Substitutions in a nanobody directed at an anti-sigma factor antagonist

The starting design is a 120-residue nanobody (VHH) that sets its three CDR loops against a largely helical surface of its target, an anti-sigma factor antagonist from Actinomycetes, or possibly one domain of it. All structures and binding outcomes described here are computed predictions, not measurements.

Target sequence: MRLKASRCPCHRLSSRIGGAFMPGLTFASQRLPGVTVISVAGEVDETNAGQLDGYLRQCRQLPGEHMVIDLSEVRFLGSAGLRVLLNTHAFARQHGGSLQLGAPHPVLARFLETTQAQSVLRVHATVEQAVVAALREAQISRPSAPEEKVRVASGLGLQQLP

Starting nanobody: QLQLQESGPGLVKPSETLSLTCTVSGGSISRGAFFWGWIRQPPGKGLEWIGHIFPTGDTKYNPSLENRVTISVDTSKNQFSLKLSSVTAADTAVYYCARTDVITGEIEHRGQGTLVTVSS

Predicted structure:
């Protein structure tokens, strides 16, 4: 699938901040029907997690928007970046939207597995899989769909060590 | 200055449902990076994790209790709750509500605790 090139207004934020520019982190976005794909490249740590947060907020046109984060060019994402993703996920779900994560490098995927964030974030091996998941969520959240979907939380989950 | 305060009946009859509420002040439950959960300590024993909830409604429970436990959140009141059904004397314990960091899995804040006694 070829993503349409479109300019998100928030893309300019990271490139216009002079003396406060945080090197090594760049963003791009592309709008698909019902889904925004946001590509992140570089390293996210405590010094620049605010840039990621700001970009995601500005790309969000509606509180209930469906978003995909393309992680394929993220070399590092520490706890500060992960907290941004968790907050973004919670906000989206509270408003009927969704957040899907796609294509984390193996090191980042392992980091997500060793934290409890894997139990609440939707992580996919490829961006294409994340986009499909987001589109499916967008169809479910359309206003003319009266059919109720019931999801039952199972007992399969994180167990704290004794 | 995050504070968590347990509230609810201190005495519950066997076979009934234990119900507790945790009121959170100095912070918002709706912010995602934390689990909100319950732990307990029976007299003379160690801490036992009961379960937790993420602000989206996702829950996870101790397998030994999962058939009897419900944890829910009310973000408008900044509260979350525990219901433990079909209690017995073995459920007598000090109950704590707690905030757990999603990333580390460690309990960062805990309430003062409330004793719940299961007795006829």
């Amino acid at each position: 699938m070829r993503l349409k090139a479109s300019r998100c207004p928030c893309h300019r934020l990271s490139s216009r901040i002079g003396g406060a520019f945080m090197p090594g982190l760049t963003f791009a976005s592309q709008r698909l029907p019902g889904v925004t794909v946001i590509s992140v490249a570089g390293e996210v740590d405590e010094t620049n997690a605010g840039q990621l947060d700001g970009y995601l907020r500005q790309c969000r046109q509606l509180p209930g928007e469906h978003m995909v984060i393309d992680l394929s060019e993220v070399r590092f994402l520490g706890s500060a970046g992960l907290r941004v993703l968790l907050n973004t996920h919670a906000f989206a779900r509270q408003h009927g939207g969704s957040l899907q994560l796609g294509a984390p490098h193996p090191v980042l995927a392992r980091f997500l597995e060793t934290t409890q964030a894997q139990s609440v974030l939707r992580v996919h091996a490829t961006v294409e899989q994340a986009v499909v998941a987001a589109l499916r969520e967008a169809q479910i959240s359309r206003p003319s769909a009266p059919e109720e979907k019931v999801r039952v939380a199972s007992g399969l989950g994180l167990q704290q060590l004794p | 200055q995050l504070q968590l305060q347990e509230s609810g009946p201190g005495l519950v009859k066997p076979s009934e449902t234990l119900s507790l509420t945790c009121t959170v002040s100095g912070g918002s439950i709706s912010r995602g990076a934390f689990f909100w959960g319950w732990i307990r300590q029976p007299p003379g024993k160690g801490l036992e994790w009961i379960g937790h909830i993420f602000p989206t409604g996702d829950t996870k429970y101790n397998p030994s209790l999962e058939n009897r436990v419900t944890i829910s959140v009310d973000t408008s009141k900044n509260q979350f709750s525990l219901k433990l059904s079909s209690v017995t004397a073995a459920d007598t314990a000090v109950y704590y509500c707690a905030r757990t960091d999603v990333i580390t899995g460690e309990i960062e804040h805990r309430g003062q605790g409330t004793l719940v006694t299961v007795s006829s």

Numbering runs sequentially along each chain and follows no antibody scheme. In CDR1, Ser30 and Gly32 make backbone hydrogen bonds to target Gln94 and Asn87, while Phe35 rests on target Gln116 and Val120. In CDR2, Phe54 and Thr56 together cover target Leu86, Ala90, Arg93 and Val120. In CDR3, Asp101 forms a salt bridge with target Arg83, and Val102 and Ile103 gather around target Leu86. Each round alters the best design so far, called the parent.

(1) Arg31Asp and Phe54Tyr are made together. Arg31 lies near the like-charged target Arg57, and Phe54 touches target Leu86, Ala90 and Val120. Predicted binding deteriorates sharply against the parent. The variant has no reliable pose, so contacts cannot show which substitution is responsible.

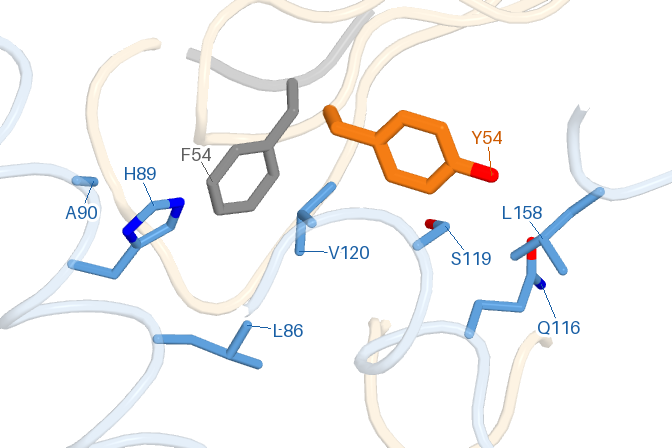
Phe54Tyr overlaid on the parent's pose near target Leu86, Ala90 and Val120, with the old side chain gray, the new one orange and target residues blue. Here and below, any dashes link polar atoms that lie close in one sampled model; the text counts only contacts that most of the models share.

(2) Ile103Gln alters a CDR3 residue that lies against target Ser79, Leu82, Arg83, Leu86 and Thr115. Modeling suggests a large loss of affinity, and no dependable pose emerges. A polar amide is probably a poor partner for the two target leucines.

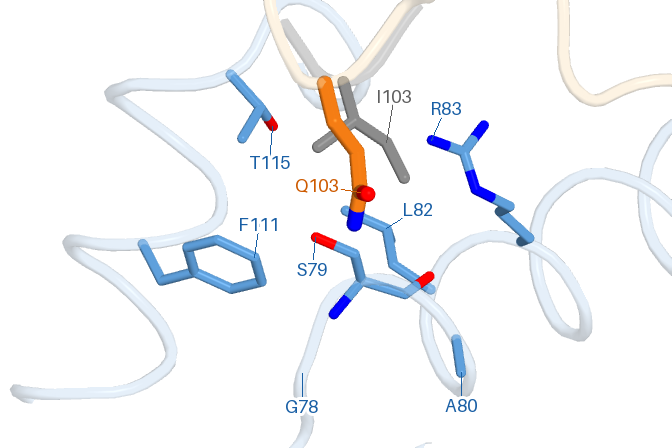
Ile103Gln overlaid on the parent's pose near target Ser79, Leu82, Arg83 and Thr115.

(3) Arg31Gln and Phe54Tyr replace the charge near target Arg57 and the ring on target Leu86, Ala90 and Val120. The variant is predicted to bind more tightly and becomes the parent. In a shifted pose, Gln31 grazes target Asn87, while Tyr54 hydrogen-bonds to the backbone of target Leu86 and meets His89, Ala90 and Val120. Relief of charge repulsion and the new bond may both help. Since round 1 also carries Tyr54, glutamine appears to suit position 31 much better than aspartate.

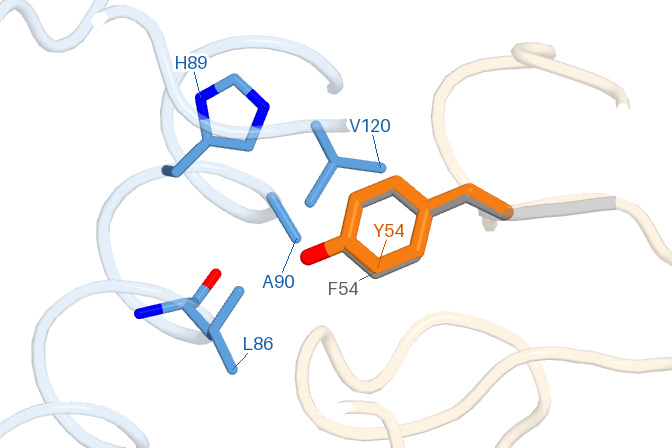
Phe54Tyr near target Leu86, His89, Ala90 and Val120, with the old binder overlaid on the new pose.

(4) Ala33Val enlarges a CDR1 residue that makes a backbone hydrogen bond to target Asn87. The computed consequence is stronger binding, and the substitution is kept. Val33 nestles against target Arg83 and Leu86, and binder Thr56 regains contact with target Ala90. The added methyl groups probably bury more nonpolar surface.

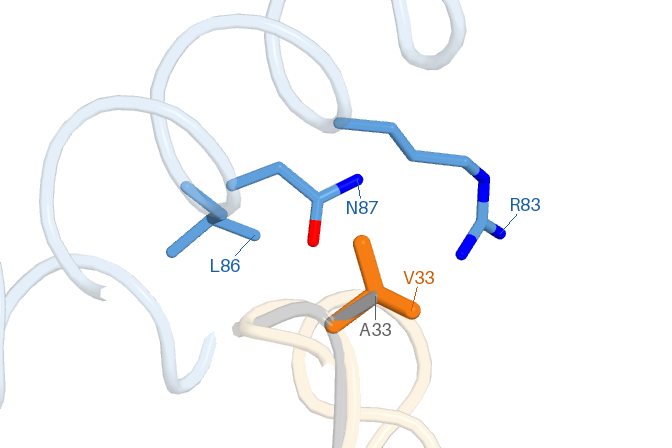
Ala33Val beside target Arg83, Leu86 and Asn87.

(5) Phe35Ser removes the ring resting on target Gln116 and Val120. Binding is expected to be far weaker than the parent's. Ser35 hydrogen-bonds to target Gln116, but the pose shifts, and binder Tyr54 leaves target Leu86, His89 and Ala90 for Gln116 and Ser119. The new polar contacts apparently cannot replace the ring's packing.

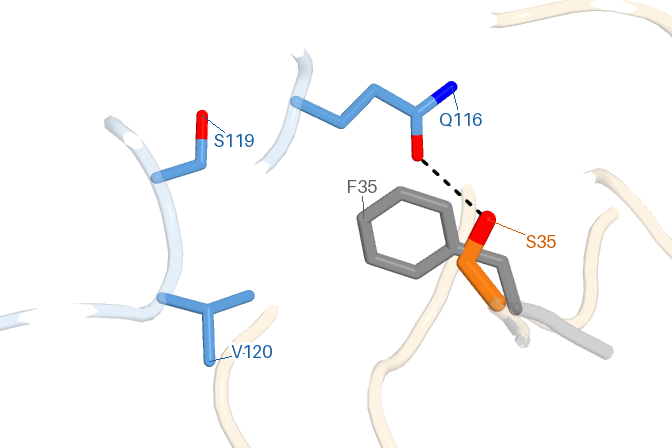
Phe35Ser beside target Gln116, Ser119 and Val120.

(6) Gly32Arg adds a long, charged side chain where the CDR1 backbone bonds to target Asn87. This leaves the modeled binder much less sticky, with no settled pose. There may be no room for a side chain so near the target helix.

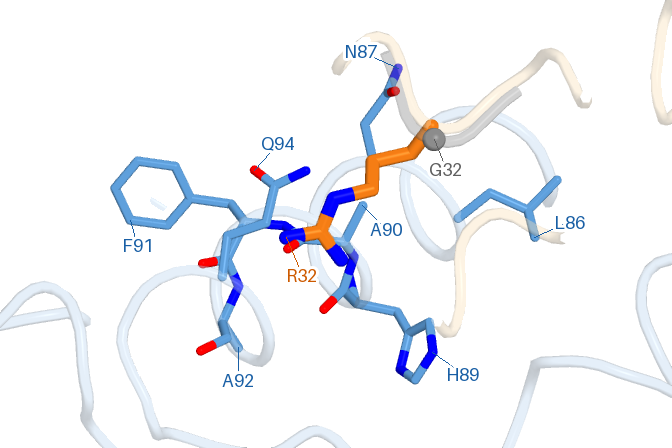
Gly32Arg overlaid on the parent's pose near target Asn87, Ala90 and Phe91.

(7) Thr59Leu changes a CDR2 residue that has no lasting contact with the target. Predicted binding falls steeply, and the binder cannot be placed reliably. The contacts do not explain this result.

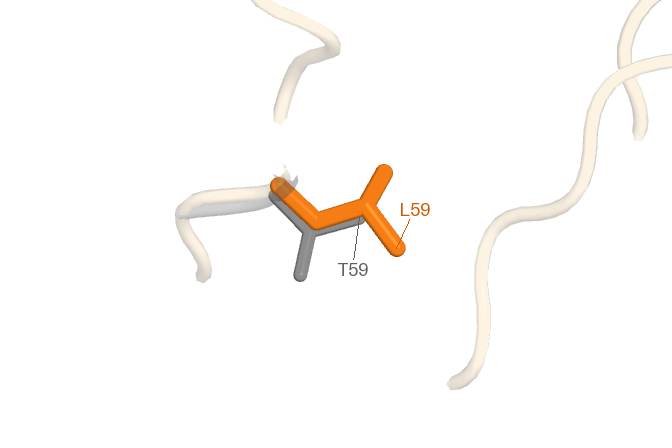
Thr59Leu overlaid on the parent's pose, with no target residue close enough to draw.

(8) Gly32Tyr puts an aromatic ring on the residue bonded to target Asn87. Modeling indicates that much affinity is lost, and the pose is uncertain. As with arginine, crowding is a plausible cause.

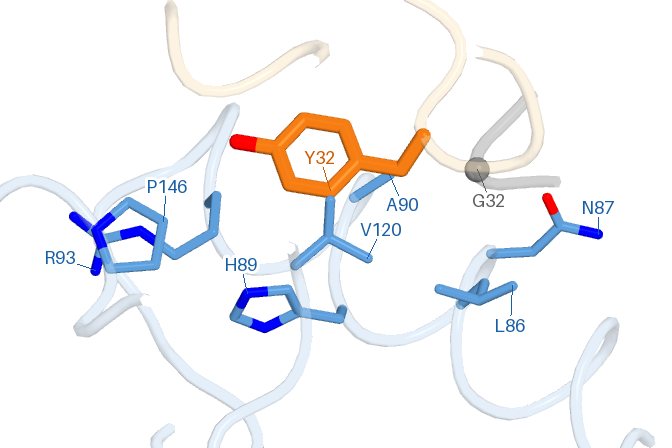
Gly32Tyr near target Leu86, Asn87, Ala90 and Arg93.

(9) Val33Trp enlarges the side chain lying on target Arg83 and Leu86. The variant is predicted to bind far less tightly and finds no convincing pose. A space that accommodates valine is probably too small for an indole.

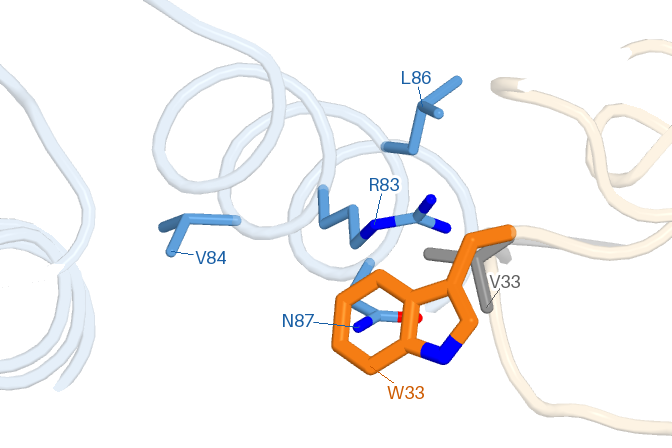
Val33Trp overlaid on the parent's pose near target Arg83, Val84, Leu86 and Asn87.

(10) Gly32Ser places a small polar side chain at the backbone contact with target Asn87. The computed result is greatly weakened binding, without a well-defined pose. Because even serine is disfavored, the loop may need either a very close approach or a backbone conformation that glycine alone adopts easily.

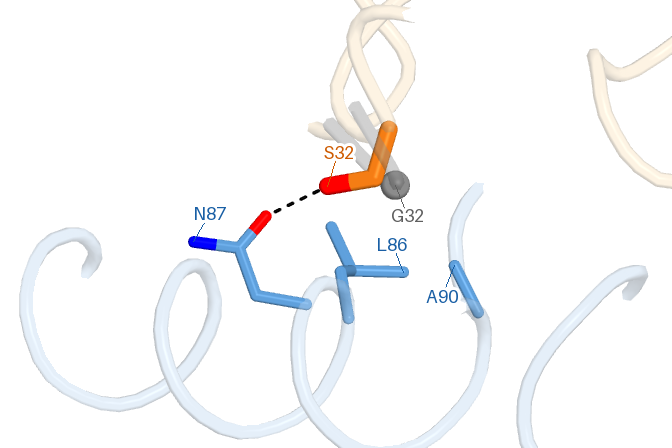
Gly32Ser beside target Leu86, Asn87 and Ala90.

(11) Ser30Gln and Gly32Ser alter the residues that make backbone bonds to target Gln94 and Asn87. Expected binding is far below the parent's, and the pose is unresolved. Gly32Ser alone suffices for such a loss, so little is learned about Gln30.

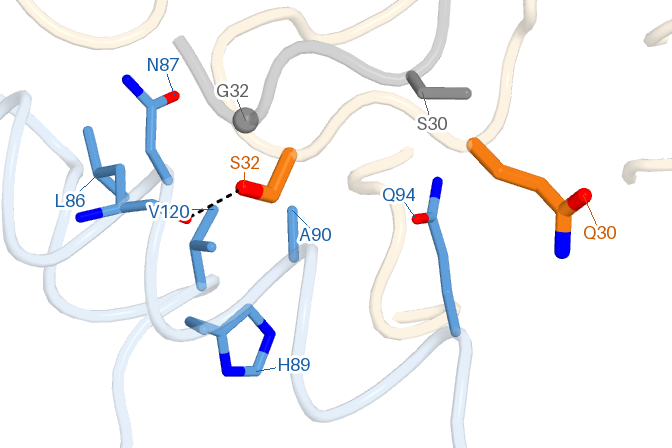
Ser30Gln and Gly32Ser near target Asn87, Ala90 and Gln94.

(12) Asp58Trp replaces a CDR2 carboxylate that just brushes target Val120. The modeled binder becomes far less adherent and has no trustworthy pose. The indole may be too bulky for this edge of the interface, though no contacts confirm it.

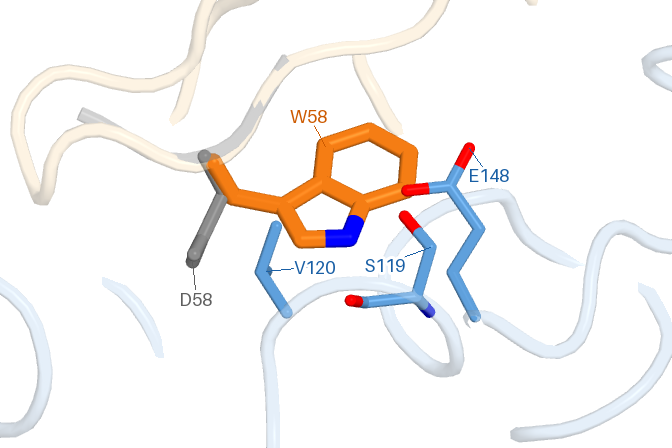
Asp58Trp overlaid on the parent's pose near target Ser119, Val120 and Glu148.

(13) His52Arg lengthens a CDR2 side chain that scarcely reaches target Gln116. Predicted binding improves, and this variant becomes the parent. Arg52 hydrogen-bonds to target Ser119, probably because its greater reach brings a donor within range.

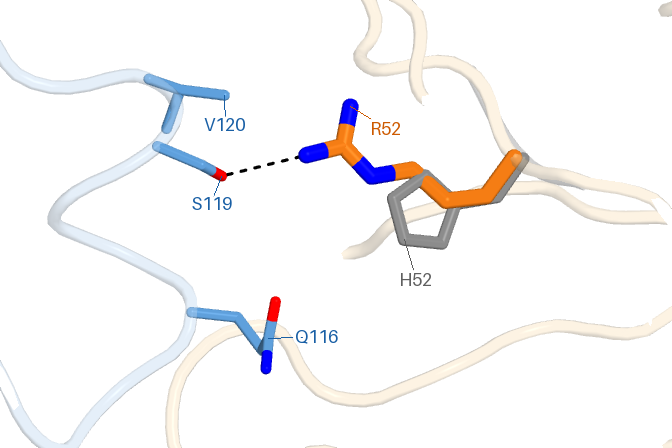
His52Arg beside target Gln116, Ser119 and Val120.

(14) Arg52His and Asp58Ile replace the arginine bonded to target Ser119 and an aspartate that skims target Ser119 and Val120. Modeling points to reduced affinity. Ile58 settles on target Val120, but His52 holds no steady contact. The new packing seems not to repay the lost hydrogen bond.

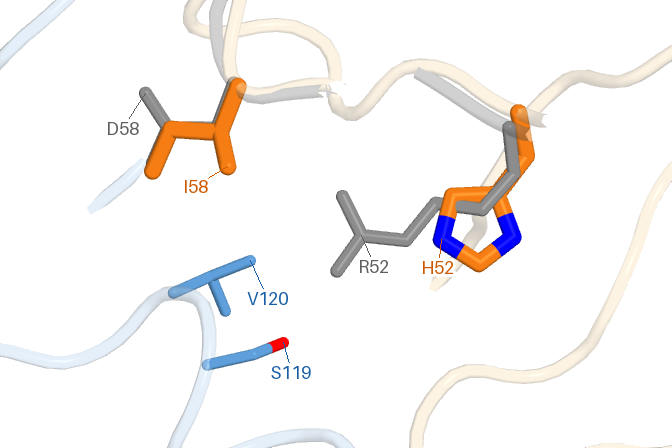
Arg52His and Asp58Ile beside target Ser119 and Val120.

(15) Asp58Asn is paired with Val102Ile. Asp58 lightly touches target Ser119 and Val120, while Val102 contacts target Leu86, Gln116 and Ala117 and shares a backbone-to-backbone hydrogen bond with Gln116. The variant is predicted to bind less tightly. Asn58 meets target Val120, and Ile102 keeps valine's neighbors but loses the bond. Its extra carbon may push the backbones apart, although neither substitution is tested alone.

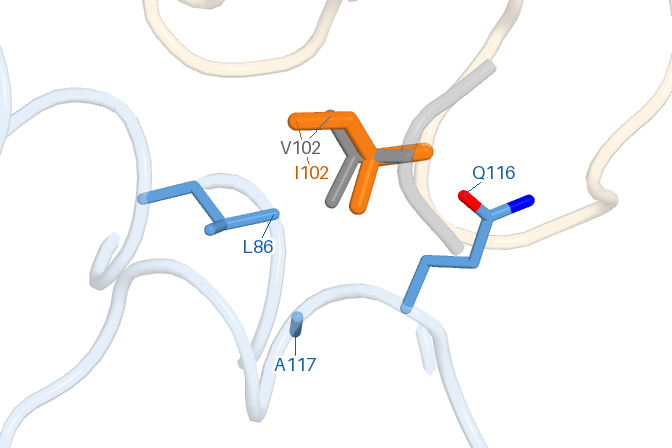
Val102Ile beside target Leu86, Gln116 and Ala117.

(16) Phe35Leu and Tyr54Phe alter two rings. Phe35 covers target Gln116 and Val120, and Tyr54 bonds to the target Leu86 backbone while touching His89, Ala90 and Val120. The computed effect is much weaker binding. Leu35 no longer reaches target Val120, and Phe54 keeps its packing without the bond, although binder Arg52 gains a hydrogen bond to target Gln116. Either loss, or both, could be responsible.

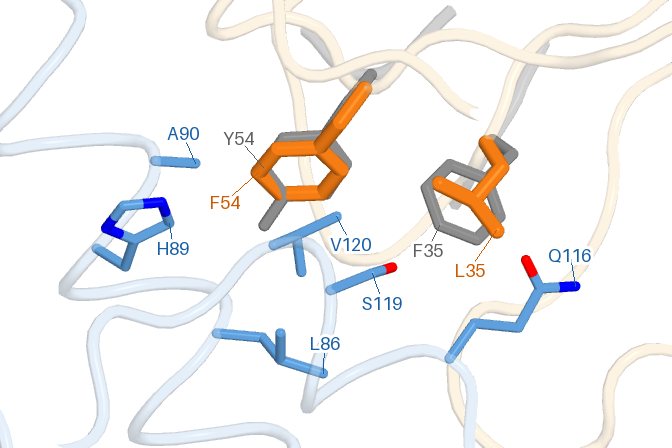
Phe35Leu and Tyr54Phe near target Leu86, His89, Gln116 and Val120.

(17) Gly32Tyr returns, now in the parent carrying Arg52, where the glycine still bonds to target Asn87. Binding is again expected to be far weaker, with no secure pose. The apparent need for glycine persists despite the change in CDR2.

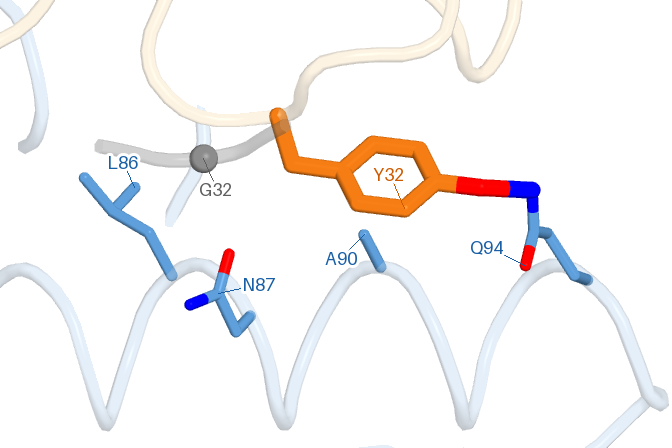
Gly32Tyr near target Leu86, Asn87, Ala90 and Gln94.

The best design is that of round 13, which carries Arg31Gln, Ala33Val, His52Arg and Phe54Tyr. It is predicted to bind far better than the starting design, and its interface is modeled with confidence.

Final nanobody: QLQLQESGPGLVKPSETLSLTCTVSGGSISQGVFFWGWIRQPPGKGLEWIGRIYPTGDTKYNPSLENRVTISVDTSKNQFSLKLSSVTAADTAVYYCARTDVITGEIEHRGQGTLVTVSS

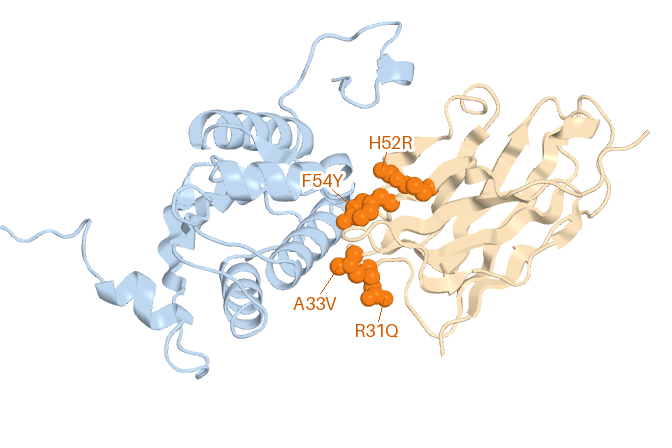
The final complex, with the target pale blue, the binder pale orange and the side chains that differ from the start as orange spheres.

The predictions favor a binder that covers target Leu86 and Val120 with closely fitted nonpolar groups: valines at 33 and 102, isoleucine at 103, phenylalanine at 35, and at 54 a tyrosine that can also bond to the target backbone. Polar contacts surround this core, from binder Arg52 to target Ser119, binder Asp101 to target Arg83, and the binder backbone at 30, 32 and 102 to target Gln94, Asn87 and Gln116. Glycine is preferred at binder position 32 over every replacement tried, and glutamine at 31 over aspartate. The predictions argue against tryptophan at 33 or 58, serine at 35, glutamine at 103, and leucine at 59, even though that last position makes no steady contact with the target.